Designing a nanobody against a DUF1871 domain-containing protein

Our target is a DUF1871 domain-containing protein from Planctomycetaceae: MKLNIENRKYEFVLRSLHERWDPIGIYSEDAPYDEYARYASGVIKLLELGSQVNEIYDYLFSVETLSIGLKGDPKRTLEFAEWIKDSYSDEFK

The starting nanobody, numbered sequentially along its chain, is: QVQLQESGGGLVQPGGSLRLSCTASESIIRIYLMGWYRQISGKERELVARIFTGSGSTDYSDSVKGRFTITRDNTKNTVYLQMNSLKRGDTAVYYCNALVETRYEIDLIWGQGTQVTVSS

Computed backbone of the complex, before any changes:
Amino acid sequence: MKLNIENRKYEFVLRSLHERWDPIGIYSEDAPYDEYARYASGVIKLLELGSQVNEIYDYLFSVETLSIGLKGDPKRTLEFAEWIKDSYSDEFK
Amino acid sequence: QVQLQESGGGLVQPGGSLRLSCTASESIIRIYLMGWYRQISGKERELVARIFTGSGSTDYSDSVKGRFTITRDNTKNTVYLQMNSLKRGDTAVYYCNALVETRYEIDLIWGQGTQVTVSS
């Protein structure tokens, strides 16, 4: 069973935001993937532009502090930005 | 519907200067970044400069460092590209882009482009 490539990219990033970034701390196996859904497209657009890690980081940190309203965790967010750039490239070449 | 309006392109001699501007229209909750890309004829679109609105961080391609400066008007949804010491190799269509948040979505939008021609 195959989804089109765009749907697979969206679902990959959406799950990654909840499972591996999760700045609010709401992820559990029973939780829906809806808290960070609106931010997934921005991550994909930056990845598809060939953005560097610091650029993905700047976007996510702005989401964390300005859109979500948290203090922000620079270390976690940078580590996630590094991870998603590498993993997205590996997953979708 | 967010649109980007570019202006400032034109014909200039080598060594001259131009200033491009780009204004995002419409209701926008937040702009995450604005930038300039260019497409030199026969080549792929490449980064020229961009600015992240939260951090104020800027990024420049190596080919324009020291000659081009990106700035943002904090009171408007406007970004500028000051292009000094222009060379024939800078001839291209220059595109503004922005990663914007509206109440419905976050999207990367592009302008229609403005031609810069450096020729004697």
């Amino acid at each position: 069973m195959k989804l089109n490539i765009e749907n697979r990219k969206y679902e990959f990033v959406l799950r990654s935001l909840h499972e591996r970034w999760d700045p609010i701390g709401i992820y559990s196996e029973d939780a829906p993937y809806d808290e960070y859904a609106r931010y997934a497209s921005g991550v994909i657009k930056l990845l598809e532009l060939g953005s560097q890690v610091n650029e993905i980081y700047d976007y996510l940190f702005s989401v964390e502090t300005l859109s979500i309203g948290l203090k922000g965790d620079p270390k976690r967010t940078l580590e996630f930005a590094e991870w998603i750039k590498d993993s997205y490239s590996d997953e979708f070449k | 519907q967010v649109q980007l309006q570019e202006s400032g392109g034109g014909l200039v001699q080598p060594g001259g200067s131009l200033r491009l501007s780009c204004t995002a229209s419409e209701s926008i909750i937040r702009i995450y970044l604005m930038g300039w890309y260019r497409q030199i004829s026969g080549k792929e679109r490449e980064l020229v400069a961009r600015i992240f609105t939260g951090s104020g961080s800027t990024d420049y391609s190596d080919s324009v460092k020291g000659r081009f400066t990106i700035t943002r008007d904090n009171t408007k949804n406007t970004v500028y590209l000051q292009m000094n010491s222009l060379k024939r190799g800078d001839t291209a269509v220059y595109y503004c882009n922005a990663l914007v948040e509206t109440r419905y979505e976050i999207d990367l939008i592009w302008g229609q482009g403005t031609q810069v021609t450096v020729s004697s």

Every structure and binding outcome here is a computational prediction, and none has been measured.

We begin with T53S and G54R in the binder's CDR2, and predicted affinity is higher. Position 53 makes no steady contact with either side chain. Gly54 only grazed the target, whereas arginine forms a salt bridge with the target's Asp58 and rests against its Phe61 and Ser62. That reach plausibly explains the gain, though the replacements come together. This candidate becomes the template.

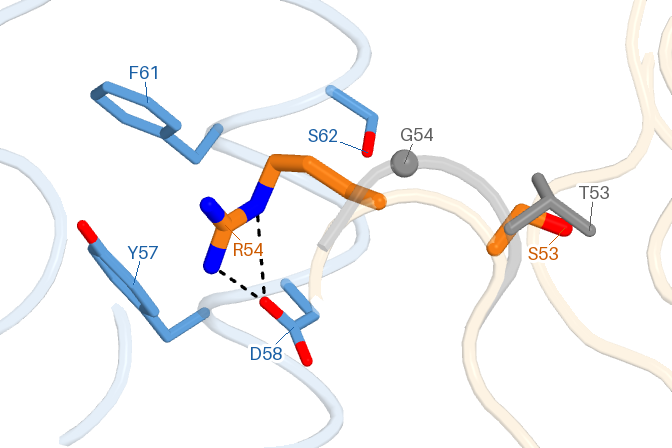
G54R and T53S near the target's Asp58, Phe61 and Ser62, with old side chains gray, new ones orange and target residues blue. Each close-up shows one of several predicted models, with close polar atoms joined by dashes; the text goes by what most predictions agree on, which may be fewer bonds.

Next come Y32W in CDR1 and R103P in CDR3, with far lower predicted affinity. Tryptophan still covers the target's Tyr59, Ser62 and Val63 but lacks tyrosine's hydroxyl and its hydrogen bond to Ser67. Proline preserves a backbone bond to the target's Arg38. The binder's Arg30, Arg54 and Glu101 each lose a contact, suggesting a wider disturbance. We keep the template.

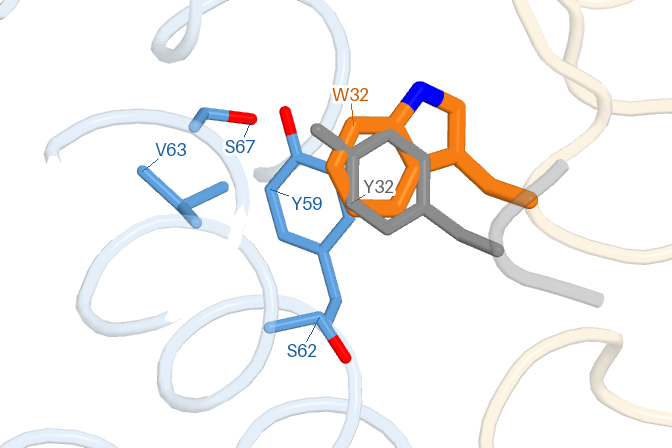
Y32W beside the target's Tyr59, Ser62, Val63 and Ser67.

With R54G and, in CDR3, I106V, predicted affinity is lower. Valine retains isoleucine's contacts with the target's Tyr39, Ser41 and Tyr59, and adds Arg38 and Gly42. Glycine gives up all of arginine's contacts, making it the likelier cause. Neither is kept.

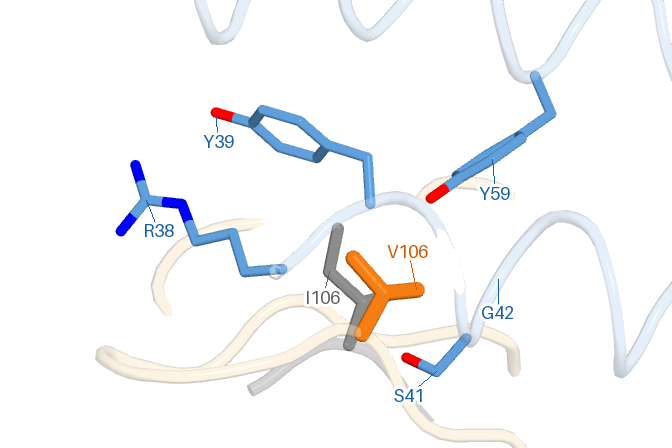
I106V among the target's Arg38, Tyr39, Ser41, Gly42 and Tyr59.

Y32F with I106F makes predicted affinity much lower. No reliable complex emerges, so we can only reason from the template: phenylalanine cannot supply the hydroxyl of the binder's Tyr32, and at 106 it may crowd the target's Tyr39 and Tyr59.

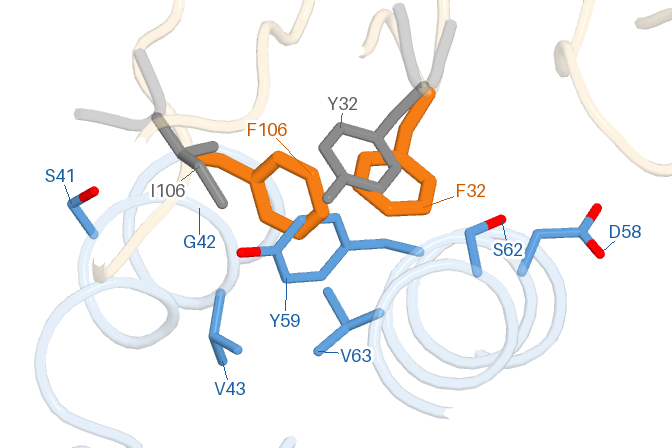
I106F and Y32F laid onto the template's pose, near the target's Gly42, Tyr59 and Val63.

For R30H in CDR1 and L108K in CDR3, predicted affinity is far lower, and the binder's placement is uncertain. Its Arg30 had hydrogen-bonded to the target's Leu66 backbone and Ser67, perhaps beyond histidine's reach. Its Leu108 lay against the target's Lys45 and Leu49, where another positive charge may be unwelcome.

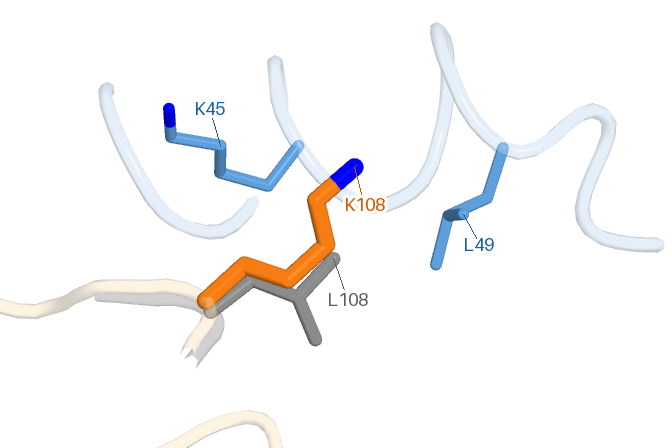
L108K overlaid on the template's pose, beside the target's Lys45 and Leu49.

The candidate carrying R54K and I106N has lower predicted affinity. Lysine keeps the charge but trades the target's Asp58 for Thr65 and Leu66. Asparagine hydrogen-bonds to the target's Tyr59, where isoleucine offered nonpolar packing, and the binder's Arg30 and Tyr32 both release the target's Ser67. The new bonds apparently fail to repay these losses.

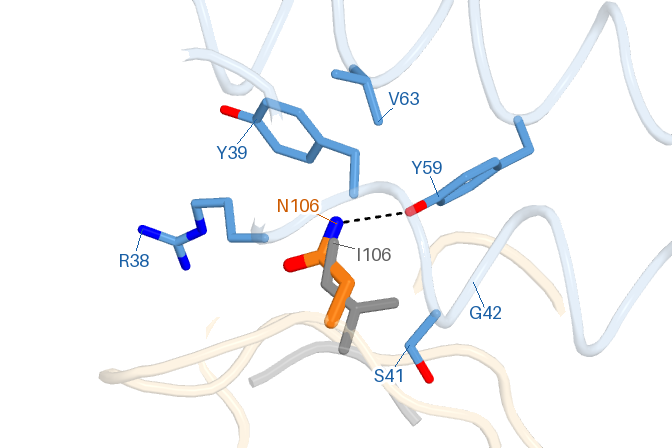
I106N with the target's Arg38, Tyr39 and Tyr59.

Now take R30G and L108R: predicted affinity is much lower, with no dependable docking. Glycine removes the side chain that lay on the target's Leu66, while arginine would bring positive charge toward its Lys45. Either could be responsible.

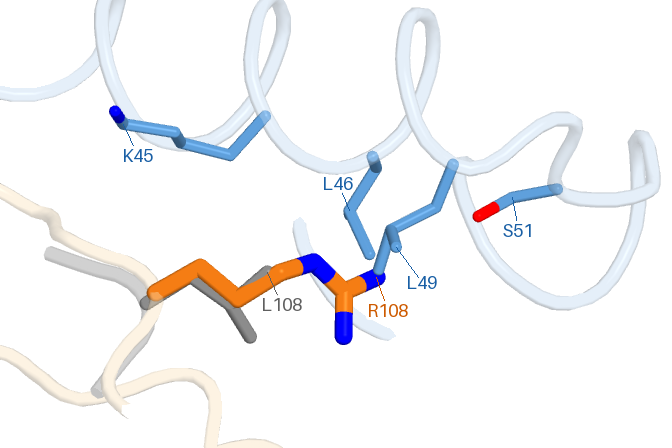
L108R superimposed on the template's pose, near the target's Lys45, Leu46 and Leu49.

Two CDR1 replacements, Y32L and L33F, leave predicted affinity far lower. The binding arrangement is unresolved. Leucine lacks the ring and hydroxyl that served the target's Tyr59 and Ser67, and phenylalanine adds bulk where the binder's Leu33 only brushed the target's Leu46.

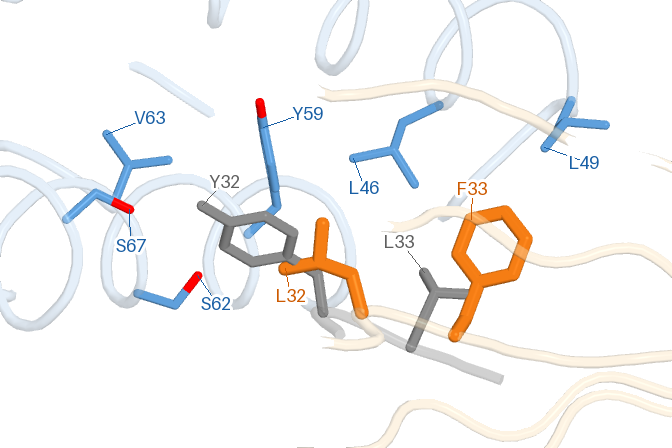
Y32L and L33F with the target's Leu46, Leu49, Tyr59 and Ser67.

At the same positions, Y32G and L33D give much lower predicted affinity, again without a trustworthy complex. Glycine strips away the aromatic side chain, and aspartate would place a charge near the target's hydrophobic Leu46. The template stands.

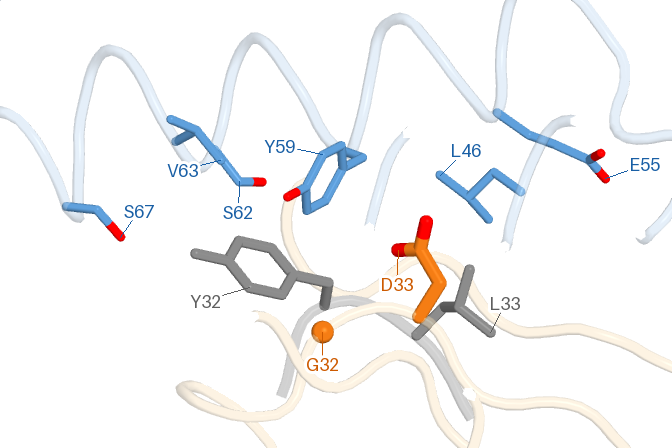
Y32G and L33D laid onto the template's pose, near the target's Leu46, Glu55 and Tyr59.

Predicted affinity is far lower for F52K in CDR2 with N97T in CDR3, and the pose is uncertain. The binder's Phe52 rested on the target's Glu55 and Asp58, while its Asn97 hardly reached the target's Leu49. Lysine looks like a natural partner for those acids, so the contacts don't explain this result.

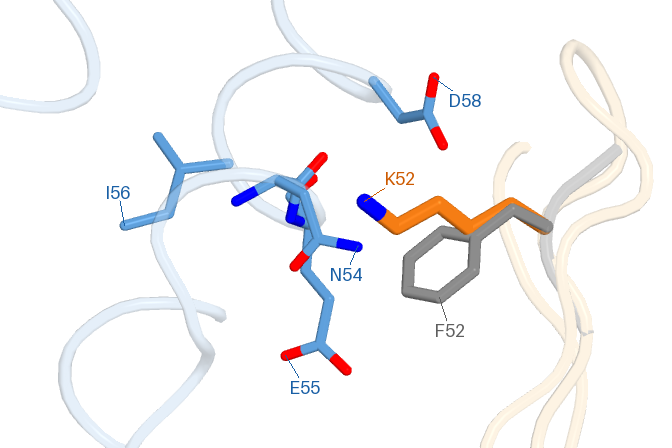
F52K overlaid on the template's pose, beside the target's Asn54, Glu55 and Asp58.

Combining R50N in CDR2 with E101A in CDR3 yields much lower predicted affinity. No convincing complex forms, probably because two charge pairs disappear at once: the binder's Arg50 with the target's Glu55, and the binder's Glu101 with the target's Arg38.

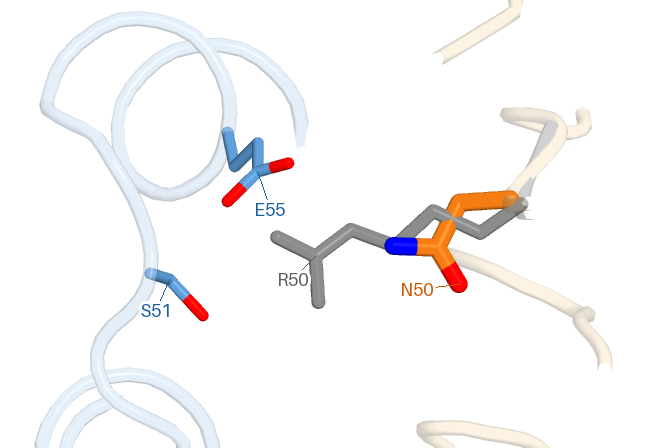
R50N superimposed on the template's pose, near the target's Ser51 and Glu55.

With F52N and, in CDR3, Y104Q, predicted affinity is higher. Asparagine gives up phenylalanine's packing on the target's Glu55 but hydrogen-bonds to its Asp58, and the binder's Ser57 gains a bond to the target's Asn54. Position 104 only skims the target's Arg38, before and after. The added polar contacts may account for the gain, and this candidate becomes the template.

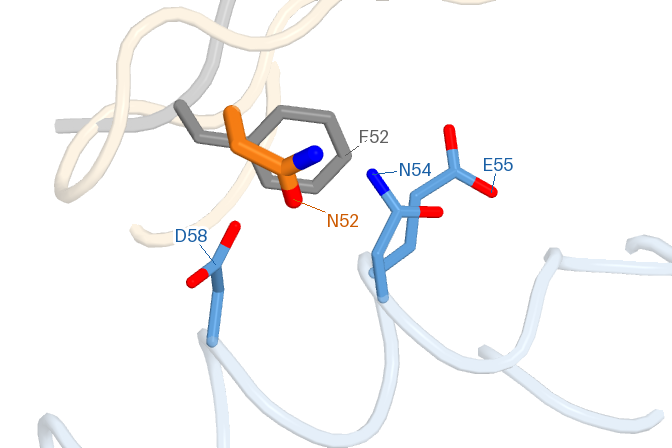
F52N beside the target's Asn54, Glu55 and Asp58.

E101Q and L108N, both in CDR3, send predicted affinity far lower and leave the pose in doubt. Glutamine has glutamate's shape without the charge that paired with the target's Arg38, and asparagine is a polar substitute for the leucine against the target's Leu49.

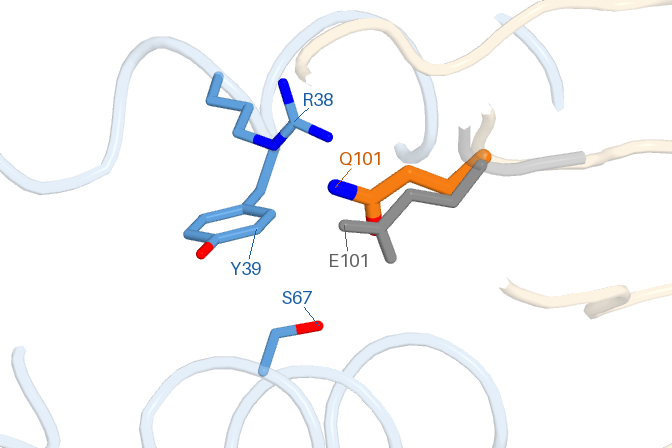
E101Q laid onto the template's pose, with the target's Arg38, Tyr39 and Ser67.

For N52R with I106A, predicted affinity is much lower, and docking is unreliable. Arginine replaces a compact partner of the target's Asp58 with a long, charged one. Alanine is probably too small to fill isoleucine's place against the target's Tyr39 and Tyr59.

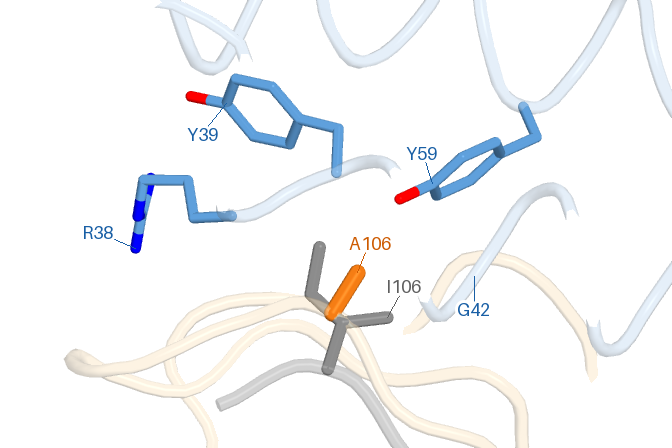
I106A among the target's Arg38, Tyr39, Gly42 and Tyr59.

Pairing R30Q with L108H produces far lower predicted affinity and no settled pose. The binder's Arg30 had leaned on the target's Leu66, and its Leu108 on the target's Lys45 and Leu49. Histidine may suit that nonpolar contact poorly, though glutamine could equally be at fault.

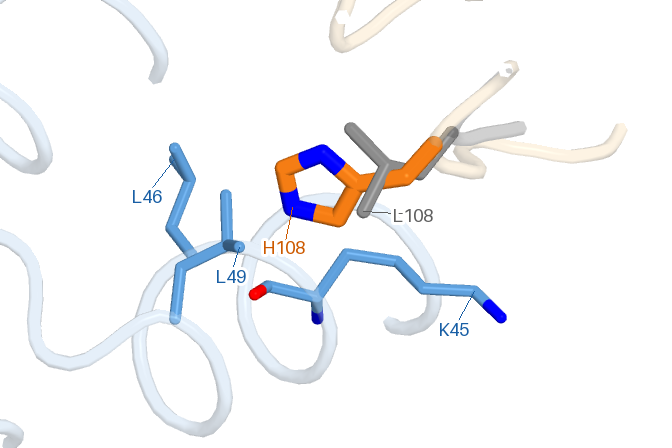
L108H overlaid on the template's pose, near the target's Lys45, Leu46 and Leu49.

Then come L33M and N52M, and predicted affinity is higher. At 33, contact with the target's Glu55 gives way to light touches on its Leu46 and Leu49. At 52, methionine drops the hydrogen bond but lies across the target's Glu55 and Asp58. The binder's framework Trp110 also regains the target's Leu49. Flexible, nonpolar side chains may simply fit better here, and both enter the template.

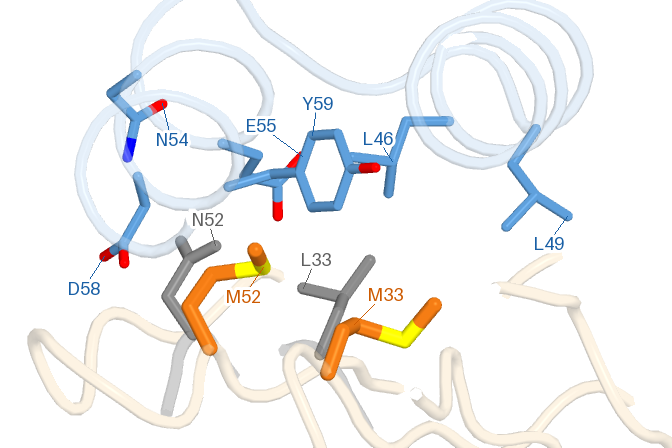
N52M and L33M with the target's Leu46, Leu49, Glu55 and Asp58.

R50Y with Q104Y has much lower predicted affinity. Tyrosine at 50 hydrogen-bonds to the target's Glu55 but cannot reproduce arginine's salt bridge. Position 104 stays marginal, and earlier templates carried tyrosine there, so the lost charge is the stronger suspect.

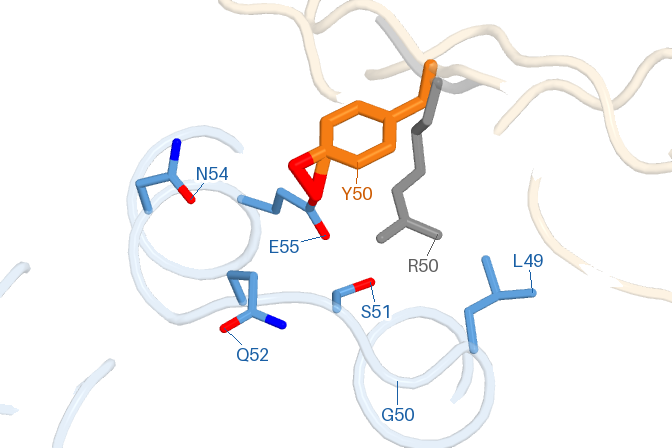
R50Y near the target's Ser51, Asn54 and Glu55.

When we make M52K and, in CDR3, D107N, predicted affinity is far lower, with no credible complex. Lysine again replaces a neutral side chain against the target's Glu55 and Asp58. The binder's Asp107 made only glancing contact with the target's Ser41 and Lys45, though its charge might still matter.

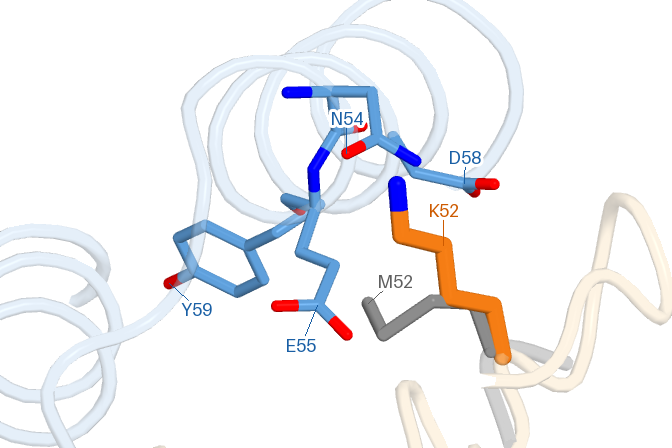
M52K superimposed on the template's pose, beside the target's Glu55 and Asp58.

The CDR3 replacements E101H and R103E make predicted affinity much lower. Histidine loses glutamate's salt bridge to the target's Arg38 and hydrogen bond to its Ser67. Glutamate at 103 finds no steady partner, and the binder's Thr102 loses its backbone bond to the target's Arg38. The loop seems to loosen, even as the binder's Arg50 gains a bond to the target's Leu49 backbone. We keep the template.

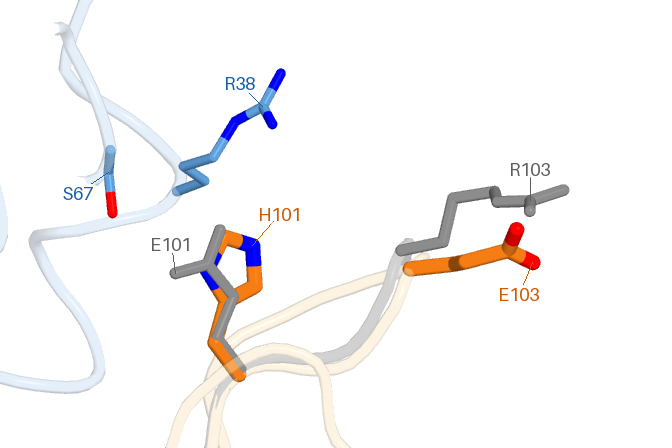
E101H and R103E with the target's Arg38 and Ser67.

The best design carries L33M, F52M, T53S, G54R and Y104Q, with a confidently modelled interface and far higher predicted affinity than the start: QVQLQESGGGLVQPGGSLRLSCTASESIIRIYMMGWYRQISGKERELVARIMSRSGSTDYSDSVKGRFTITRDNTKNTVYLQMNSLKRGDTAVYYCNALVETRQEIDLIWGQGTQVTVSS

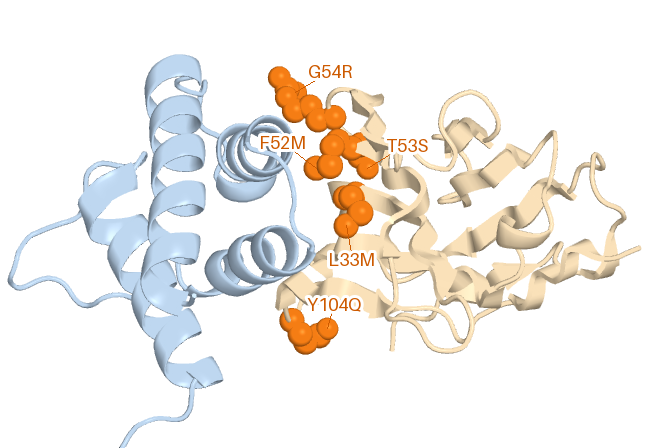
The final complex, with the target pale blue, the binder pale orange and side chains that differ from the start as orange spheres.

So what does this target want? The predictions favor complementary charges at two places: the binder's Arg50 against the target's Glu55, and the binder's Glu101 against the target's Arg38 and Ser67. They also favor hydrophobic packing, with the binder's Tyr32, Leu99 and Ile106 around the target's Tyr59, and its Tyr37, Leu108 and Trp110 around the target's Leu49. The binder's Arg30 adds contact with the target's Leu66.

In CDR2, the predictions favor a neutral side chain at 52, with methionine in the best design, and arginine at 54. That arginine ends up resting on the target's Phe61 and Ser62 without its earlier salt bridge, while the binder's Ser55 and Ser57 hydrogen-bond to the target's Asp58 and Asn54, respectively.

They argue against removing the charge at binder position 50 or 101, replacing the tyrosine at 32, putting positive charge at 52, or making 108 polar. Every candidate changes two residues, so these preferences remain inferences about each position's share.